The target is a BRCT domain-containing protein from Enterococcus, and the sequence here may cover just one domain of it. The site, approached by a 126-residue nanobody, combines an exposed strand, hydrophobic side chains and neighbouring helices rich in charged residues.

Target sequence: MVIILGENLGSPLPSETNLLFQKKIVFTGTLQTMTREKAQHLVSILNGDVQHAVTKKTDILVVGVHHQTLFETDALSKKEALAKKYQSEGHPISVLSEKEFFSLAVEQLEKVRNNLY

Starting nanobody: EVQLQASGGGLVQAGGSLRLSCAASGRNFIPIGMAWFRQAPGKEREFVTAIRLLLGKTSYTDSVKGRFTISRDNAKNTVYLEMNSLKPEDTAVYYCATTLWAPSNGASREEDYQYWGQGTQVTVSS

In silico complex, binder last:
Amino acid sequence: MVIILGENLGSPLPSETNLLFQKKIVFTGTLQTMTREKAQHLVSILNGDVQHAVTKKTDILVVGVHHQTLFETDALSKKEALAKKYQSEGHPISVLSEKEFFSLAVEQLEKVRNNLY
Amino acid sequence: EVQLQASGGGLVQAGGSLRLSCAASGRNFIPIGMAWFRQAPGKEREFVTAIRLLLGKTSYTDSVKGRFTISRDNAKNTVYLEMNSLKPEDTAVYYCATTLWAPSNGASREEDYQYWGQGTQVTVSS
């Protein structure tokens, strides 16, 4: 049996102890720090749930740099547009920059460390 | 469903201080930005301050700079507004708001925020 460090271990609230735990996470664009594959592996190590398409059940969309043309600086990717649409319909999808994704991962690791003696 | 609960308002004399709180609750959401807006009687609601939660970056409207401080408590999904040197013109209903998608050029407009609290009254007497 796999022990899930959130709800199954008596953690009080998912948002306080399960920053990435079982969150459905989609990546779009190119990350500056690592390949998308490596970032997806990091999500898996942190017990997140890597997905490849934005749906109404998506929790997090991580937006990297797009290989966009210089004259479409405000253009949304297909995944970003879909996330915005679902947000307007009441689905609480959080859209993170790459820097915010790593800030979230750091916070999760700090909680792991703080639960040690 | 995301819910915001603002609290800490009250009556205070000019020069005094108050601390407002805004607690966010809801399953499976991660707030990206939180802000305070205020609406004085007969006026449009205006931006006061915001914080980009995962980065810690803050912004303030000019009239409150140096007097108000926004801060966060990562463990409680809560932001605070410390209001010092209060003036009668700070009298308003203060609303907290959160967004799940912060715009790249700051987050000072009402349309940047998808979720809103009910507001808390701050009254500053002369």

Numbering runs sequentially along each chain, with no antibody scheme. All structures and changes in binding are computed, not measured. Each mutant is built on the incumbent, the best design so far, and compared with it.

## Mutant 1: N28W/L55H

The binder's Asn28, in CDR1, hydrogen-bonds to target Lys23, while Leu55, in CDR2, rests against target Lys99 and Glu100. Under N28W/L55H, predicted affinity drops sharply.

The binder shifts, with Trp28 lying against target Leu19 and Lys23, and His55 retaining only Lys99. Added bulk apparently fails to repay the lost contacts.

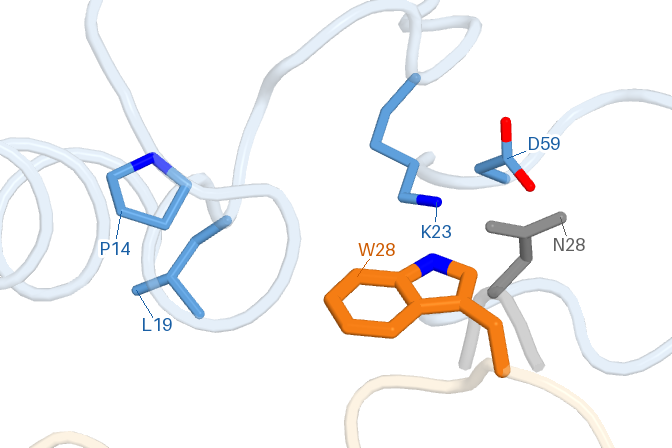
N28W near target Leu19 and Lys23, with the old side chain gray, the new one orange and target residues blue. Throughout, dashed lines are the polar contacts of just the one model drawn; the text follows the consensus of the predictions, so the two can differ.

## Mutant 2: I30P/R52K

Ile30, in CDR1, touches target Ile60 and hydrogen-bonds through its backbone to Ser94. Arg52, in CDR2, forms a salt bridge with target Glu100. Put simply, the modelled binder now sticks far less tightly.

Pro30 keeps both contacts in a shifted pose, but Lys52 finds no stable partner. Positive charge alone may not replace arginine's reach.

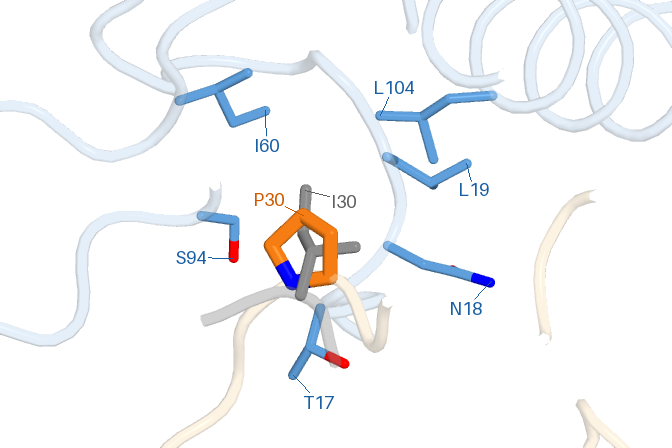
I30P beside target Ile60 and Ser94.

## Mutant 3: I32V/L100Q

Ile32, in CDR1, meets target Ser94 and Leu96. Leu100, in CDR3, covers target Pro92 and Ile93 and pairs backbones with Val95. My read on the prediction: probably a loss in affinity.

Val32 only grazes the target, while Gln100 adds hydrogen bonds to target Pro92 and Ser94. These may not offset the reduced hydrophobic contact.

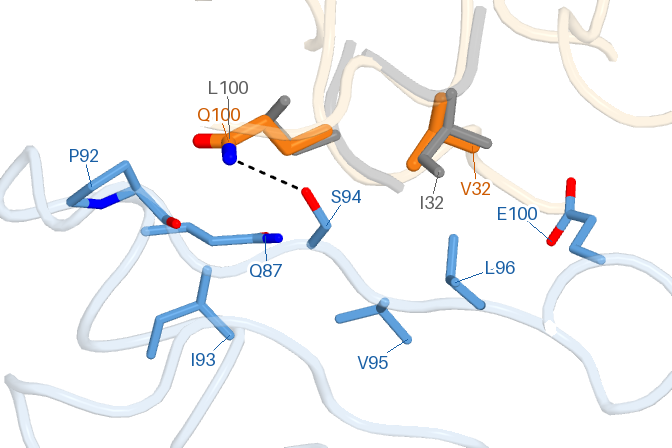
I32V and L100Q along target Pro92 to Leu96.

## Mutant 4: R52K/L100N

This pair changes the arginine bridging to target Glu100 and the leucine over target Pro92 and Ile93. In the model, it seems to hurt binding.

Lys52 hardly reaches Glu100. Asn100 hydrogen-bonds to target Gln87 and Ile93 but leaves Pro92. Either substitution could be responsible.

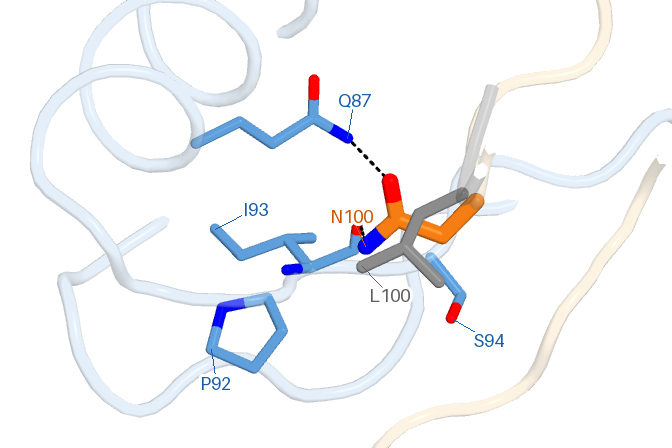
L100N near target Gln87, Pro92 and Ile93.

## Mutant 5: I30T/L55Y

Binder Ile30 sits against target Ile60, and Leu55 against target Lys99 and Glu100. The predicted outcome for target engagement is a loss.

Tyr55 keeps both neighbours, whereas Thr30 holds its backbone bond but loses Ile60. A small polar side chain may suit that hydrophobic spot poorly.

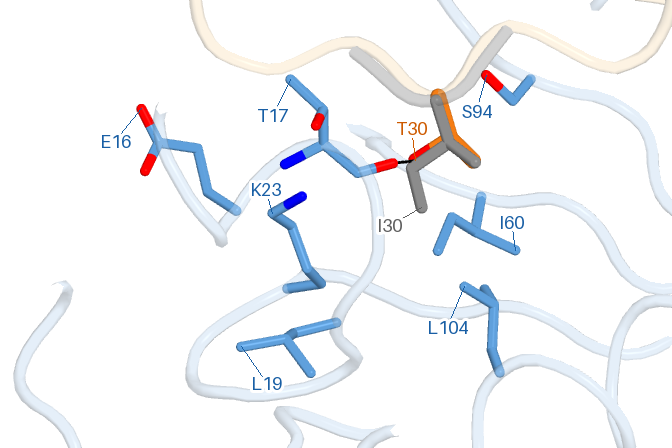
I30T near target Ile60 and Ser94.

## Mutant 6: L54I/L100E

Leu54, in CDR2, nestles among target Leu96, Glu100 and Leu104, with a backbone hydrogen bond to Ser103. Binder Leu100 covers target Pro92 and Ile93. The thing to know is that this pair greatly weakens the predicted interaction.

No reliable pose emerges, so contacts cannot explain it, though burying a charge could be costly. The starting design remains the incumbent.

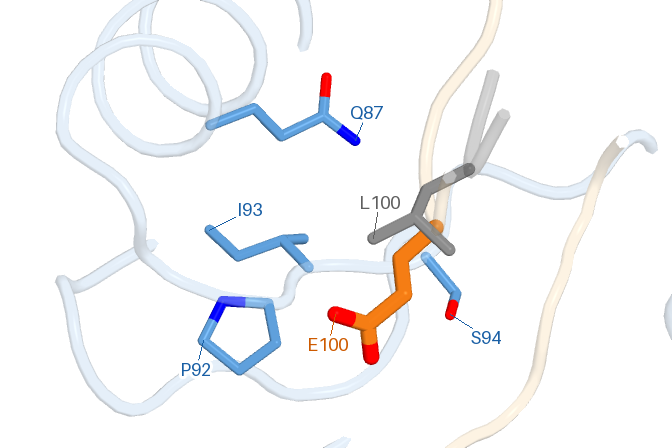
L100E with target Pro92 and Ile93.

## Mutant 7: K57E/A102G

Neither Lys57, in CDR2, nor Ala102, in CDR3, holds a steady target contact. Under K57E/A102G, predicted affinity rises, and both substitutions carry forward.

As the pose shifts, Gly102 pairs backbones with target Val95, and binder Pro103 settles onto target Val63, Val95 and Leu96. Glu57 just brushes target Lys99. Glycine may help the loop fit, and the charge reversal may ease repulsion, but their effects cannot be separated.

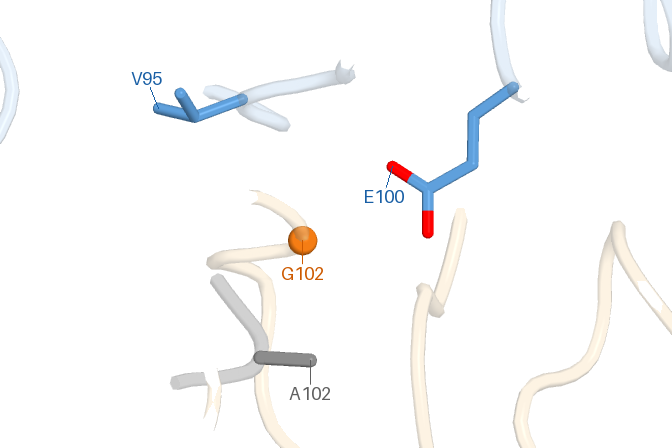
A102G beside target Val95 and Glu100.

## Mutant 8: R52Y/E57F

Binder Arg52 bridges to target Glu100, and Glu57 lies at the edge of target Lys99. Put simply, this mutant is expected to stick far less tightly.

The model cannot place it with confidence. Neither aromatic residue can form a salt bridge, which is one plausible cause.

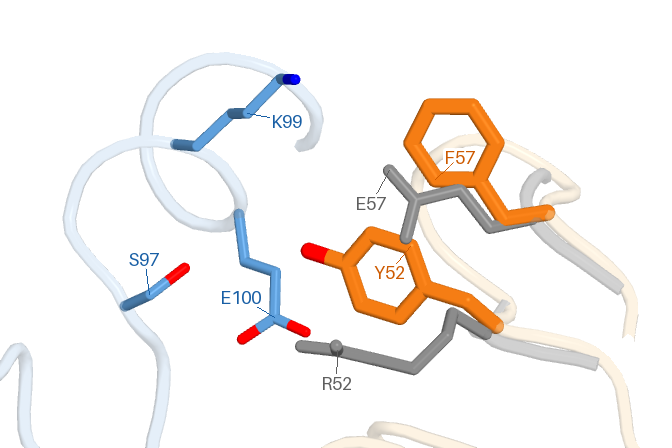
R52Y and E57F, laid onto the incumbent's pose, near target Lys99 and Glu100.

## Mutant 9: I32P/P103V

Binder Ile32 touches target Ser94 and Leu96, while Pro103 spans target Val63 and Val95 to Ser97. My read on this prediction: probably no real difference, so the incumbent stays.

Pro32 keeps only Leu96, and Val103 only Ser97. New contacts from binder Phe29 and Ile30 may compensate.

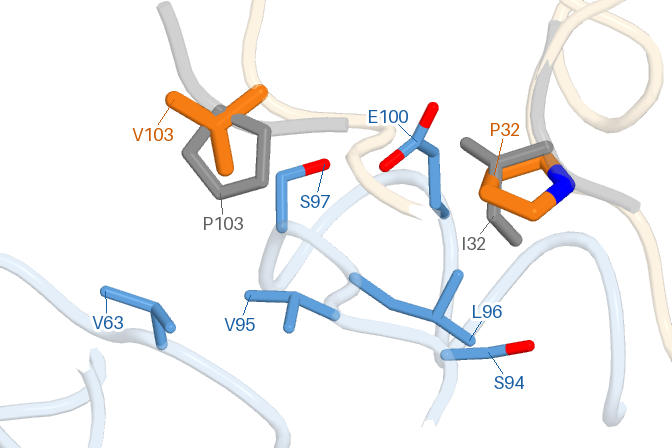
I32P and P103V around target Val63, Leu96 and Ser97.

## Mutant 10: I30Q/L55H

Binder Ile30 leans on target Ile60, and Leu55 on target Lys99 and Glu100. Replacing them seems to hurt modelled binding.

His55 keeps its neighbours and adds a hydrogen bond to Glu100. However, Gln30 loses Ile60, and binder Leu54 loses its bond to target Ser103. Both losses echo mutant 5, suggesting that position 30 prefers a nonpolar residue.

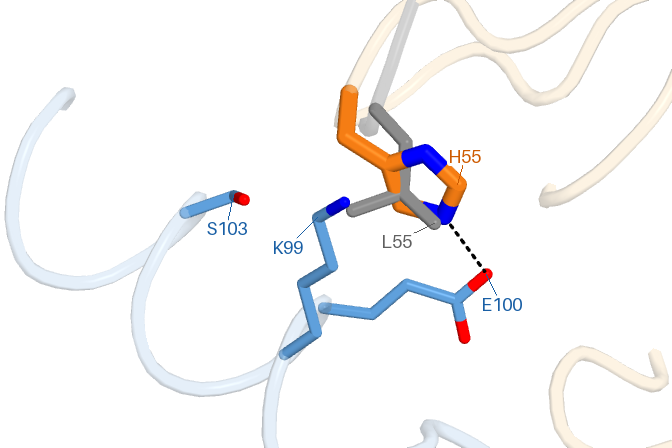
L55H beside target Lys99, Glu100 and Ser103.

## Mutant 11: I30V/I32W

These two CDR1 isoleucines together cover target Ile60, Ser94 and Leu96. The computed outcome for engagement is a large loss.

There is no dependable pose to inspect. Tryptophan may simply be too large for position 32.

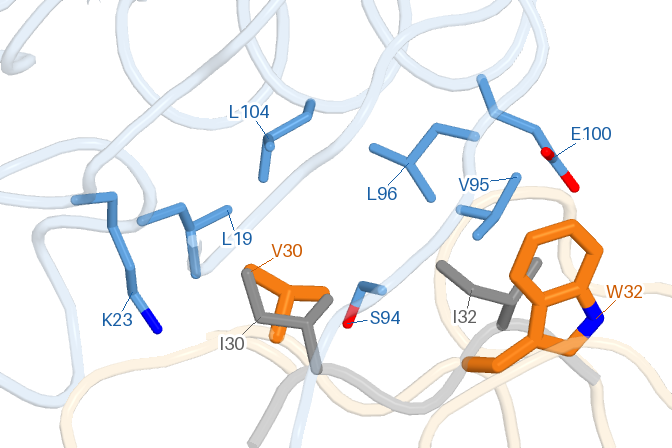
I30V and I32W with target Ser94, Leu96 and Leu104.

## Mutant 12: R52G/G102T

Binder Arg52 supplies the salt bridge to target Glu100, and Gly102 a backbone bond to target Val95. What matters here is that the pair weakens the predicted interaction.

Gly52 makes no lasting contact. Thr102 hydrogen-bonds to Glu100 instead of Val95, and binder Glu57 now sits close to Glu100, probably adding repulsion.

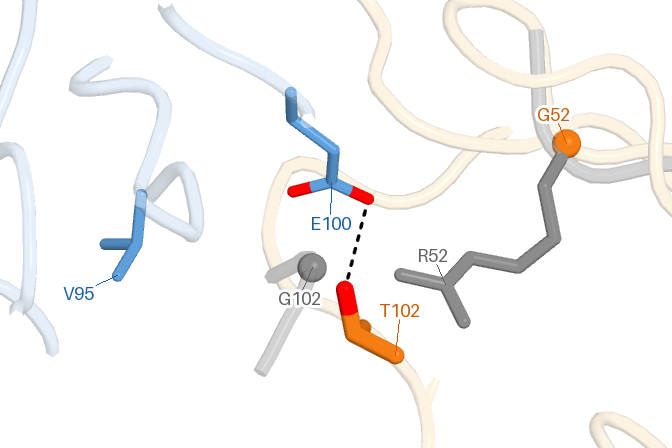
R52G and G102T near target Val95 and Glu100.

## Mutant 13: I30L/S104G

Binder Ile30 contacts target Ile60 and Ser94, while Ser104, in CDR3, has no stable partner. Under I30L/S104G, computed affinity moves upward, making this the incumbent.

Leu30 keeps the backbone bond and fits against target Ile60, Ser94 and Leu104, and binder Trp101 gains target Ala83. Gly104 still has no steady contact. Fuller packing, a more accommodating loop or both could explain the gain.

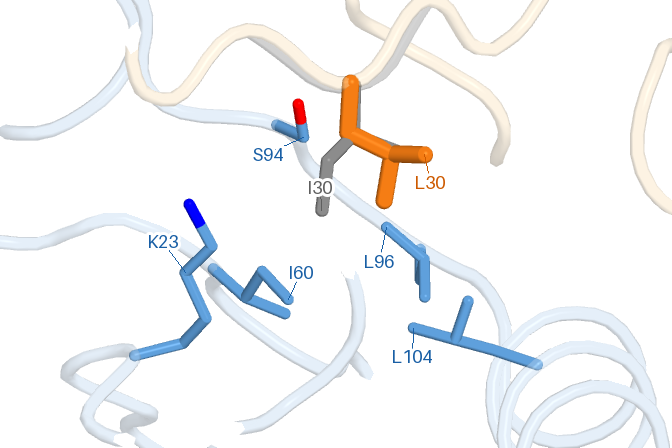
I30L among target Ile60, Ser94 and Leu104.

## Mutant 14: L30I/I32P

Binder Leu30 spans target Ile60, Ser94 and Leu104, and Ile32 meets target Ser94 and Leu96. Put simply, the mutant is predicted to stick much as before, and the incumbent stays.

Ile30 also reaches Leu104 here, and Pro32 retains Leu96. This cautions against crediting leucine alone for the previous gain.

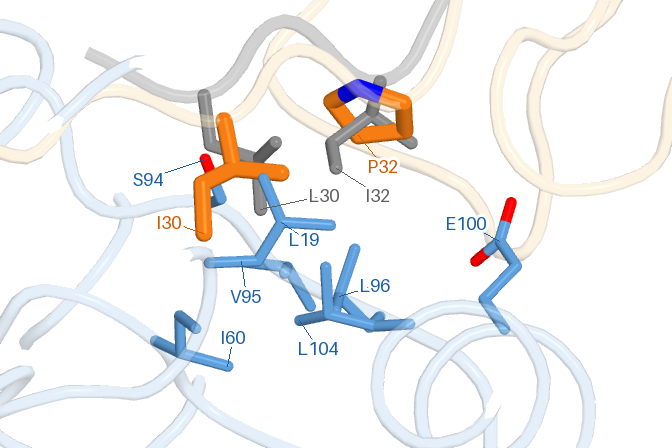
L30I and I32P near target Ile60, Leu96 and Leu104.

## Mutant 15: L54M/L100S

Binder Leu54 contacts target Leu96, Glu100, Ser103 and Leu104, while Leu100 covers target Pro92 and Ile93. My read on the model: probably a large loss in affinity.

Met54 gives up Leu96 and the Ser103 bond. Ser100 hydrogen-bonds to target Gln87 and Ile93 but leaves Pro92. Again, polar bonds appear a poor trade for leucine's packing.

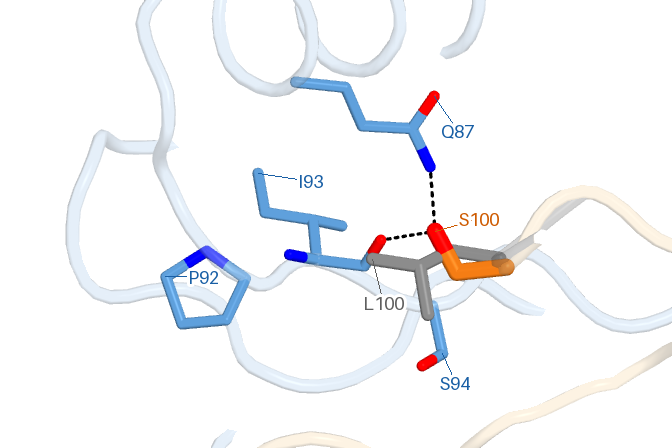
L100S near target Gln87, Pro92 and Ile93.

## Mutant 16: L30F/L54F

Both binder leucines touch target Leu104, with Leu30 also on Ile60 and Ser94, and Leu54 on Leu96 and Glu100. Swapping in phenylalanines seems to hurt predicted binding.

Phe30 preserves its contacts, but Phe54 trades Leu96 and Glu100 for target Glu107. The ring may not fit where leucine does.

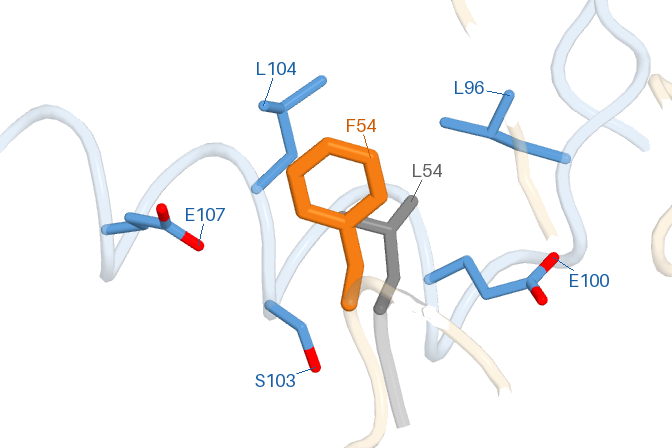
L54F among target Leu96, Leu104 and Glu107.

## What this target wants

The best design is mutant 13, carrying I30L/K57E/A102G/S104G. It is predicted to bind better than the start, with a confidently modelled interface.

Final nanobody: EVQLQASGGGLVQAGGSLRLSCAASGRNFLPIGMAWFRQAPGKEREFVTAIRLLLGETSYTDSVKGRFTISRDNAKNTVYLEMNSLKPEDTAVYYCATTLWGPGNGASREEDYQYWGQGTQVTVSS

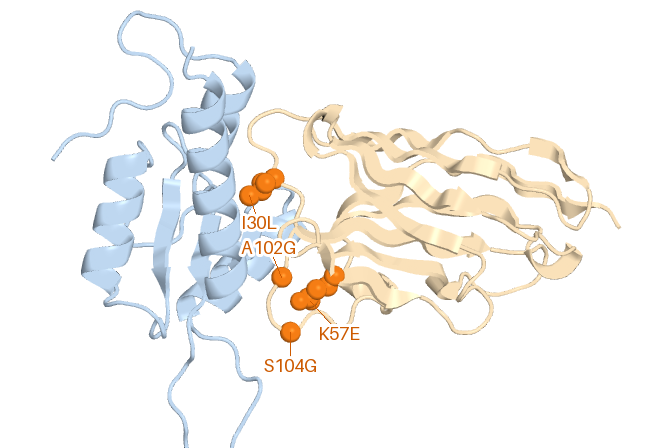
The final complex, with the target pale blue, the binder pale orange and side chains that differ from the start as orange spheres.

The predictions favor backbone pairing with the target's strand, surrounded by hydrophobic packing. Binder position 30 bonds to target Ser94, and Leu100 and Gly102 to target Val95. Binder Pro103 lies alongside, while Trp101, never substituted, covers the target helix from Glu80 to Gln87.

In the binder, they favor leucine or isoleucine at 30, isoleucine or proline at 32, leucines at 54, 55 and 100, and arginine at 52 for target Glu100. Glu57 and glycines at 102 and 104 accompany the gains.

They disfavor polar residues at 30 and 100, aromatic bulk at 32 and 54, and replacing Arg52. Because every substitution comes paired with another, these preferences remain inferences.